Fitting a nanobody to the helical face of a DUF1896 family protein

The site on this DUF1896 family protein poses a mixed chemical problem. Its mostly helical surface sets acidic side chains among aliphatic and aromatic ones, so a binder must cover greasy patches without leaving nearby carboxylates short of partners. Our binder is a nanobody, a single antibody domain with three binding loops, CDR1 to CDR3. All structures and binding outcomes here come from computational prediction, and none has been measured.

The target sequence, possibly one domain of the protein, is: MEAILQQKLHDYIVSHNPELLLKLQENFSLTTYISDKVAVTMAMVKSLIQEGRTPYDIEELALQEMTAELRPSKFLYLKNILEEEFPDEYNKFSEAGVLTYELVNLIDACQEIFQNAEFSEANEDNRFLRYAVIAQVHDYLL

The starting nanobody is: QVQLQESGGGLVQPGGSLRLSCAASGTVSDLFRRGWYRQAPGKERELVASIYGDGATLYAESVEGRFTISRDNVKNTLYLQMNSLKPEDTAMYYCRDGPHGSWGQGTQVTVSS

Predicted complex (target, then binder):
């Protein structure tokens, strides 16, 4: 079970939070981060086994618990904004192979906006937040 | 906290070359792009060239083929080789490390016709 959850968490971070992946790799702490997250979740896993839950349900619930602080993805949020509102720049970065780097930089450029809004699943569809982020992306791209 | 110092600007004739340097004091992260920007009188600052952690580069269309960005990670220094300079390249040139990096004093490049 632990090895499966470690791989699932790794795959999740790669696709949803590459800014975290890159930071952890730079600090040589990716393996420790993943093993620690899985370890603290194992109490929940043991309880779900005792309840008679299927391995599939246990894996889904454990992954939701381990990724709770990573949701919603700022990376995917900004990727959508860049693609929809700045398509020429999106395509230029994609073709040059630098899109992930630019999105990681955009997360940093927008950090105060996300902090002040307390960016969460509750407000990720808020249009005022989206307009503020679009404005900051525009300033970043100049 | 990283501080940046630009140098290598000057007065040059059209068609000439200059090499700009940007020395960083402190540890620079490979997570952020490093770039050269320029601001001509009465114009907005514009990104001229970028270099990324994996060595990828990106250039403004107006300078592609003439300018080359490079880095020396041992010296923590970013370079801009500017060839075939034109009067429209006249500007104050700045380097920046990441979206929240400080702007330096800049280095003036003047291409006189």
């Amino acid at each position: 079970m632990e090895a499966i959850l470690q791989q699932k968490l790794h795959d999740y971070i790669v696709s949803h939070n590459p800014e975290l992946l890159l930071k952890l790799q730079e600090n040589f702490s990716l393996t420790t981060y993943i093993s620690d997250k899985v370890a603290v979740t194992m109490a929940m896993v043991k309880s779900l086994i005792q309840e008679g839950r299927t391995p599939y349900d246990i894996e889904e619930l454990a992954l939701q618990e381990m990724t709770a602080e990573l949701r919603p993805s700022k990376f995917l949020y900004l990727k959508n904004i860049l693609e929809e509102e700045f398509p020429d720049e999106y395509n230029k970065f994609s073709e040059a192979g630098v899109l992930t780097y630019e999105l990681v930089n955009l997360i940093d450029a927008c950090q105060e906006i996300f902090q002040n809004a307390e960016f969460s699943e509750a407000n990720e569809d808020n249009r005022f937040l989206r307009y503020a982020v679009i404005a900051q992306v525009h300033d970043y791209l100049l | 906290q990283v501080q940046l110092q630009e140098s290598g600007g000057g007065l040059v004739q059209p068609g000439g070359s200059l090499r700009l340097s940007c020395a960083a004091s402190g540890t620079v992260s490979d997570l952020f792009r490093r770039g050269w920007y320029r601001q001509a009188p009465g114009k907005e600052r514009e990104l001229v060239a970028s270099i990324y952690g994996d060595g990828a580069t990106l250039y403004a269309e107006s300078v592609e083929g003439r300018f080359t960005i490079s880095r020396d990670n041992v010296k923590n220094t970013l370079y801009l080789q500017m060839n075939s300079l034109k009067p429209e390249d006249t500007a104050m040139y700045y380097c920046r490390d990441g979206p929240h990096g400080s702007w330096g004093q800049g280095t003036q490049v003047t291409v006189s016709s």

Numbering runs sequentially along each chain, without an antibody scheme. In the starting model, CDR1 stretches from the target's Leu22, Lys23 and Glu26 to its Glu102, Asn105, Asp108 and Tyr140. CDR2 covers the target from Lys92 to Glu102, and CDR3 sits around Asp108 and Ala109. Each round makes one or more replacements in the current lead, the best design so far, and is judged against it.

Once D54V is introduced in the first round, the nanobody becomes a weaker predicted binder. Its Asp54, in CDR2, rests against the target's Tyr101 and hydrogen bonds to it through the main chain. Valine could in principle keep that bond, so the contacts do not explain the loss, and the variant has no reliable placement to inspect. Aspartate may suit the shape of the loop better.

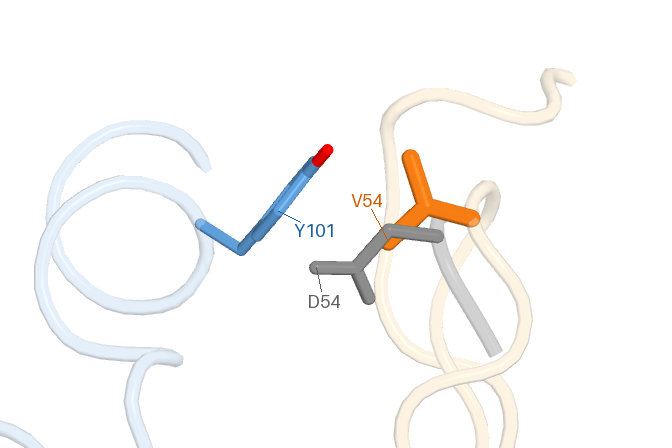
D54V beside the target's Tyr101, with the old side chain in gray, the new one in orange and target residues in blue. Dashes in these pictures mark polar contacts in a single prediction; the description keeps to bonds found in a majority of the models.

From what the model says, R33K/Y52E/L58I likely diminishes binding. In the lead, the binder's Arg33 forms a salt bridge with the target's Glu102 and hydrogen bonds to Tyr140 and, through its main chain, to Asn105. The binder's Tyr52 lies across Val98, Tyr101 and Glu102, hydrogen bonding to the last, while its Leu58 touches Lys92 and Phe93. The variant cannot be placed with confidence. A glutamate beside Glu102 should be repelled, but any of the replacements could contribute.

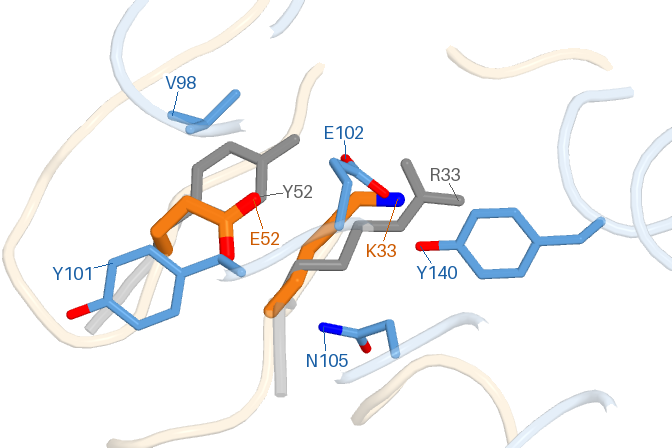
R33K and Y52E overlaid on the lead's pose, near the target's Val98, Tyr101, Glu102, Asn105 and Tyr140.

So here's the deal with the Y52F variant: it is predicted to bind the target worse. Phenylalanine keeps the ring and removes only the hydroxyl, yet the binding arrangement becomes uncertain. This suggests that the hydrogen bond to the target's Glu102 matters, and that covering Val98 and Tyr101 is not enough.

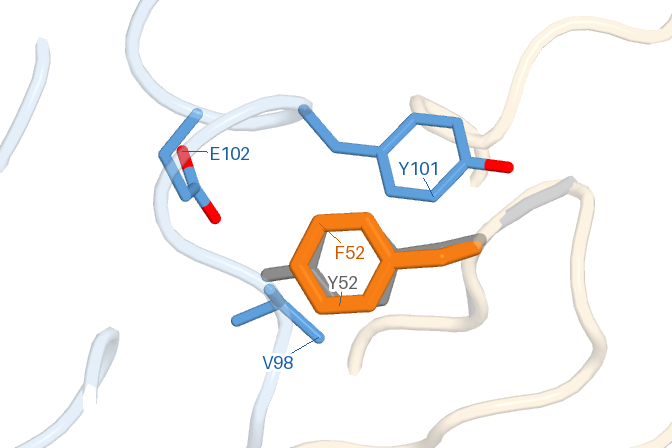
Y52F overlaid on the lead's pose, with the target's Val98, Tyr101 and Glu102.

With D54S/L58Q in place, the nanobody becomes a weaker binder in the model, which finds no convincing way to dock it. Serine shortens the side chain next to the target's Tyr101, and glutamine brings a polar amide to Phe93, where leucine offers hydrocarbon. Either could be costly. Both substitutes tried at binder position 54 lack the carboxylate, a tentative reason to keep it. The starting design remains the current lead.

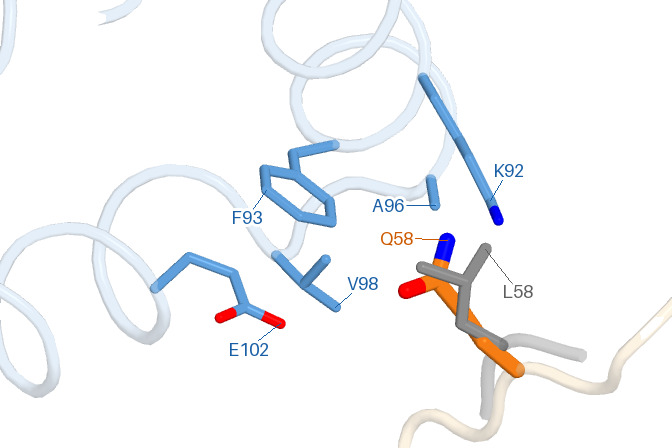
L58Q among the target's Lys92, Phe93, Ala96, Val98 and Glu102.

According to the model, L31I/A56N/H100R likely enhances binding. In CDR1, Ile31 keeps leucine's contacts with the target's Leu22 and Lys23 and also reaches Glu26. In CDR2, Ala56 only grazes Ala96 and Val98, whereas Asn56 settles against Val98 and hydrogen bonds to the main chain of Gly97. In CDR3, Arg100 gives up histidine's contact with Ala109, keeps its hydrogen bond to the main chain of Asp108, and adds a salt bridge to that residue's carboxylate. Each change is chemically sensible, but the credit belongs to the set, which is carried into the current lead.

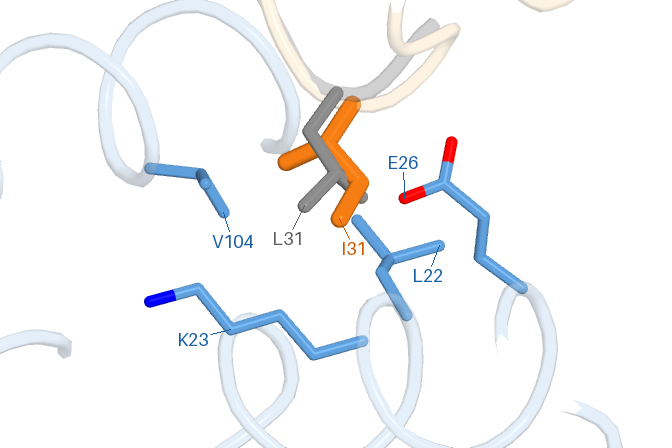
L31I near the target's Leu22, Lys23, Glu26 and Val104.

Here's the deal with S29I/Y52G: the predicted binding is far worse. The binder's Ser29 hydrogen bonds to the target's Glu26, which an isoleucine side chain cannot do. Glycine removes the whole side chain that spans Val98, Tyr101 and Glu102. No trustworthy complex emerges, and since even Y52F is unfavorable, we cannot tell how much Ser29 matters.

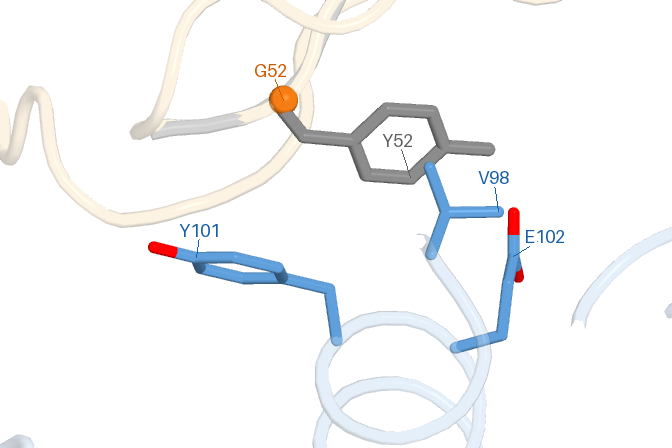
Y52G overlaid on the lead's pose, facing the target's Val98, Tyr101 and Glu102.

Once F32Y/P99A is introduced, the nanobody becomes a tighter predicted binder. Tyr32 lies against the target's Asn105 and Asp108 just as phenylalanine does. Ala99 loses proline's contacts with those residues, stays on Tyr140 and touches Ala109, while the binder's Arg33 loses its main-chain bond to Asn105. These contacts do not account for the gain. Tyrosine may suit the polar surroundings, or alanine may let CDR3 relax. Both replacements join the current lead.

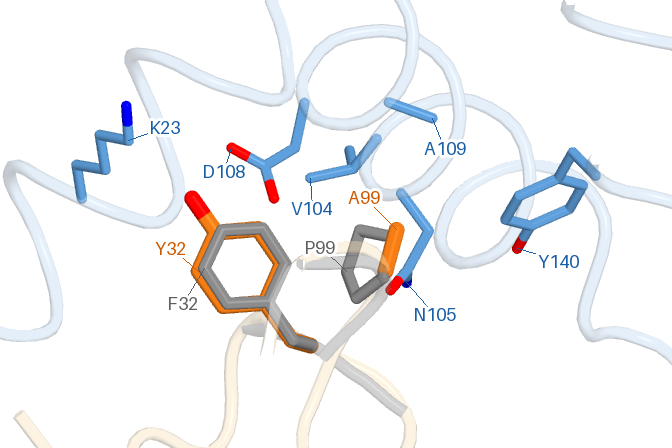
F32Y and P99A with the target's Lys23, Val104, Asn105, Asp108, Ala109 and Tyr140.

The model indicates that D30G likely enhances binding. Binder position 30 hydrogen bonds to the target's Glu26 through its main chain, and glycine preserves that bond. Removing a negative charge near Glu26 plausibly relieves repulsion, and the added flexibility may also help CDR1 settle. Nearby, the binder's Arg33 regains its bond to Asn105, while Tyr32 loses touch with that residue. The current lead now carries Gly30.

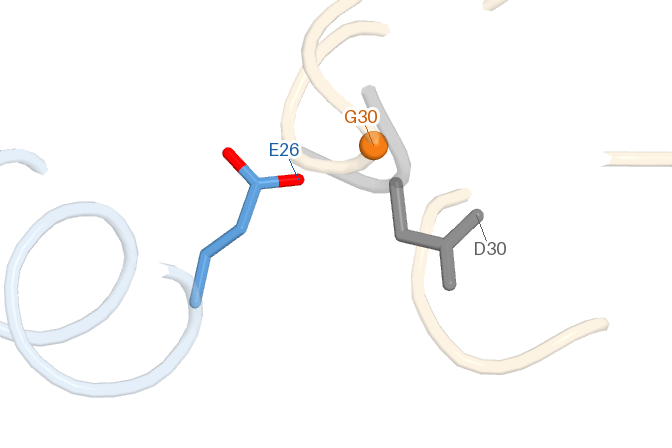
D30G beside the target's Glu26.

So here's the deal with the R33Q/Y52S/N56F variant: it is expected to bind far worse. Glutamine cannot form Arg33's salt bridge, and serine is probably too short to stand in for Tyr52, so the target's Glu102 stands to lose both partners. Phenylalanine also adds bulk where the binder's Asn56 meets Val98. With no dependable structure, these effects cannot be separated.

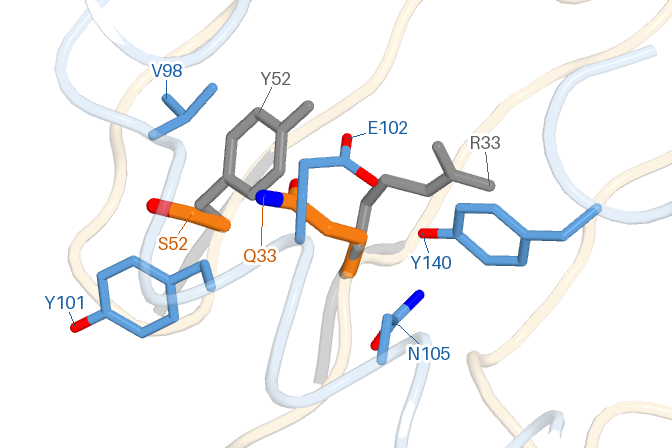
R33Q and Y52S overlaid on the lead's pose, near the target's Val98, Tyr101, Glu102, Asn105 and Tyr140.

After S29I/R33D/Y52H is introduced, the nanobody becomes a far weaker predicted binder, and its position on the target is unresolved. Aspartate reverses the charge facing the target's Glu102, histidine offers a shorter reach than tyrosine, and isoleucine again removes the hydroxyl near Glu26. Charge repulsion is a likely contributor, though it is not tested alone.

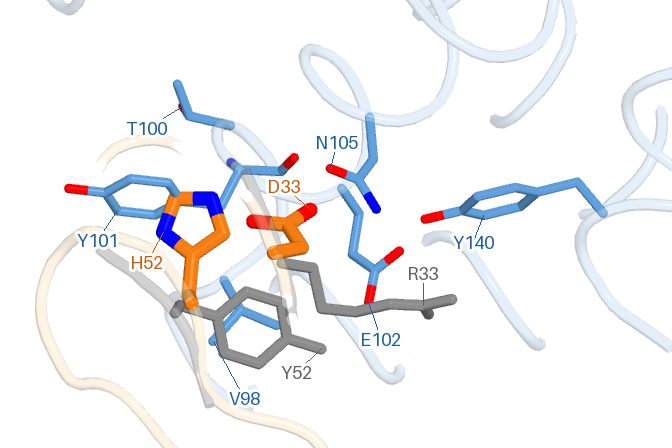
R33D and Y52H overlaid on the lead's pose, with target residues including Tyr101, Glu102, Asn105 and Tyr140.

From what the model says, Y52I likely diminishes binding greatly. Isoleucine is hydrophobic enough for the target's Val98, but it has neither a flat ring to lay against Tyr101 nor a donor for Glu102. The model cannot settle on a complex, and here the loss traces to binder position 52 alone.

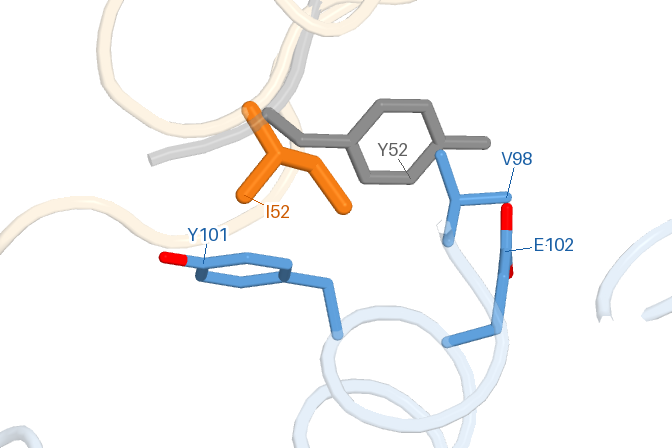
Y52I overlaid on the lead's pose, beside the target's Val98, Tyr101 and Glu102.

Here's the deal with I31D/Y52V/R100Y: it binds far worse in the prediction, with no clear docking arrangement. Aspartate puts a charge where the binder's Ile31 covers the target's Leu22 and Lys23, and valine removes the ring and hydroxyl of Tyr52. The binder's Arg100, which in this lead pairs with Asp108 and hydrogen bonds to Gln111, loses its charge. All three are plausible liabilities.

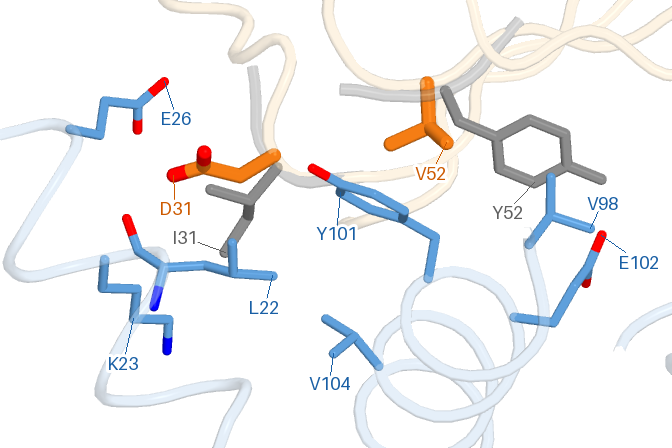
I31D and Y52V overlaid on the lead's pose, with target residues including Leu22, Lys23, Glu26, Tyr101 and Glu102.

Once Y32F/A99P is introduced, the nanobody becomes a weaker binder by the model's estimate. This undoes the earlier pair of replacements, now with Gly30 present. Phe32 touches the target's Asn105 in place of Val104 and stays on Asp108. Pro99 spreads over Asn105, Asp108, Ala109 and Tyr140, but the main-chain hydrogen bond that Ala99 makes to Asp108 in this lead disappears. Proline has no amide hydrogen to donate, which may be part of the reason. Notice that the binder's Arg33, Asn56 and Leu58 all gain contacts, so touching more of the target need not improve a prediction.

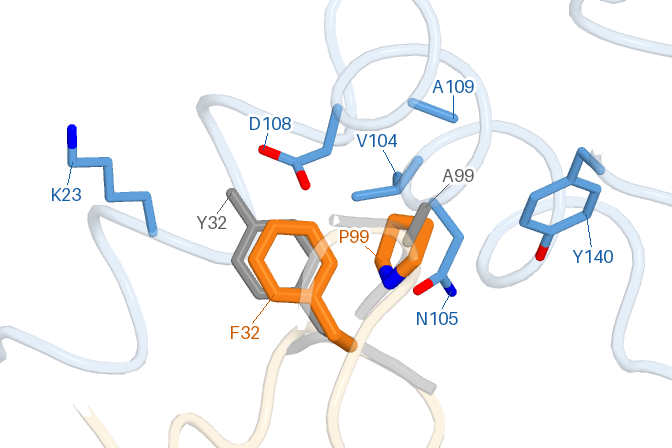
Y32F and A99P with the target's Lys23, Val104, Asn105, Asp108, Ala109 and Tyr140.

The model suggests that Y32F/R33S/R100K likely diminishes binding by a large margin, and it gives no firm placement. Phenylalanine removes a hydroxyl near the target's Val104 and Asp108, while lysine keeps the charge facing Asp108 but offers fewer hydrogen-bond donors. Serine is unlikely to span Glu102 and Tyr140 as the binder's Arg33 does. Since Tyr52 is intact, it evidently cannot sustain the modelled interface by itself.

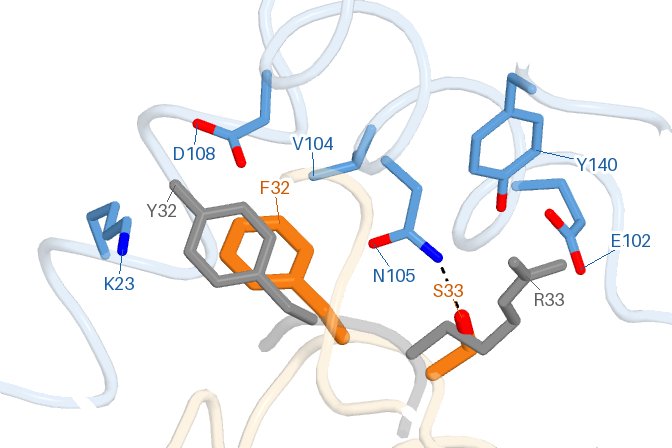
Y32F and R33S near the target's Lys23, Glu102, Val104, Asn105, Asp108 and Tyr140.

So here's the deal with the Y52V variant: it is predicted to bind far worse. Like isoleucine, valine is branched, short and unable to hydrogen bond to the target's Glu102 with its side chain, and the complex again goes unresolved. Because Y52V does this alone, the I31D/Y52V/R100Y round says little about its other two replacements.

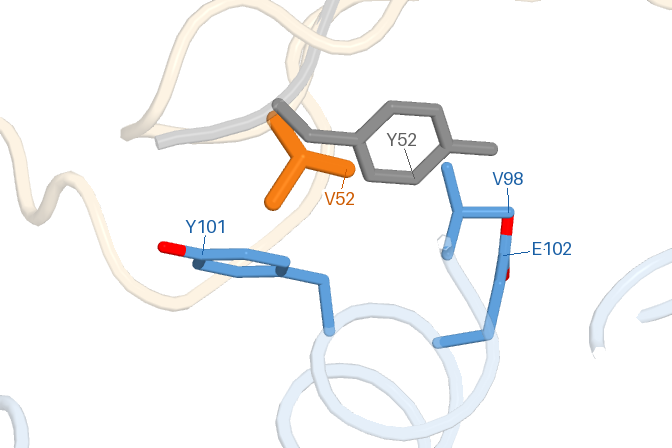
Y52V overlaid on the lead's pose, with the target's Val98, Tyr101 and Glu102.

The best design overall carries D30G/L31I/F32Y/A56N/P99A/H100R. It is predicted to bind far better than the start, although confidence in its modelled interface is only moderate.

Its sequence is: QVQLQESGGGLVQPGGSLRLSCAASGTVSGIYRRGWYRQAPGKERELVASIYGDGNTLYAESVEGRFTISRDNVKNTLYLQMNSLKPEDTAMYYCRDGARGSWGQGTQVTVSS

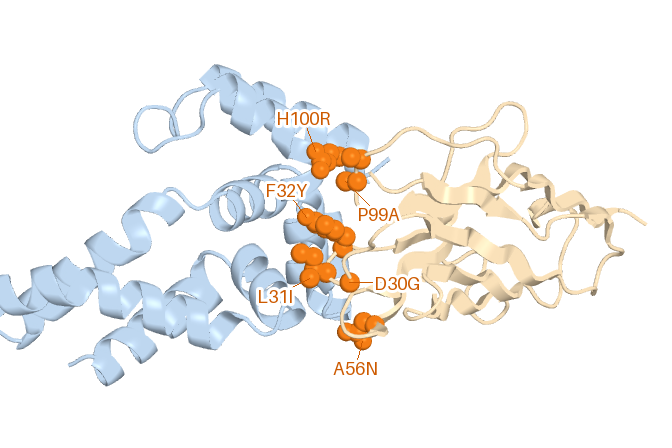
The whole final complex, with the target in pale blue, the binder in pale orange and side chains that differ from the start as orange spheres.

What the predictions favor for this target is, above all, a binder that satisfies Glu102 while covering Val98 and Tyr101. Tyrosine at binder position 52 does both, and phenylalanine, isoleucine and valine each fall short. Arg33 supplies the positive charge and links to the target's Asn105 and Tyr140. Every variant lacking it fares worse, though it is never replaced alone. Asp54 is also worth keeping beside the target's Tyr101.

Around that center, the predictions favor glycine over aspartate at binder position 30, near the target's Glu26. With support only as groups, they favor Ile31 on the target's Leu22 and Lys23, Asn56 on Val98 and Arg100 at Asp108, together with Tyr32 and Ala99 along the helix bearing Asp108. The binder's Ser29 and Leu58 keep their contacts with Glu26 and Phe93, but their individual worth is untested. The changes to avoid are those that trim Tyr52, strip Glu102 of its partners, bring acidic side chains near the target's carboxylates, or restore Phe32 and Pro99 together.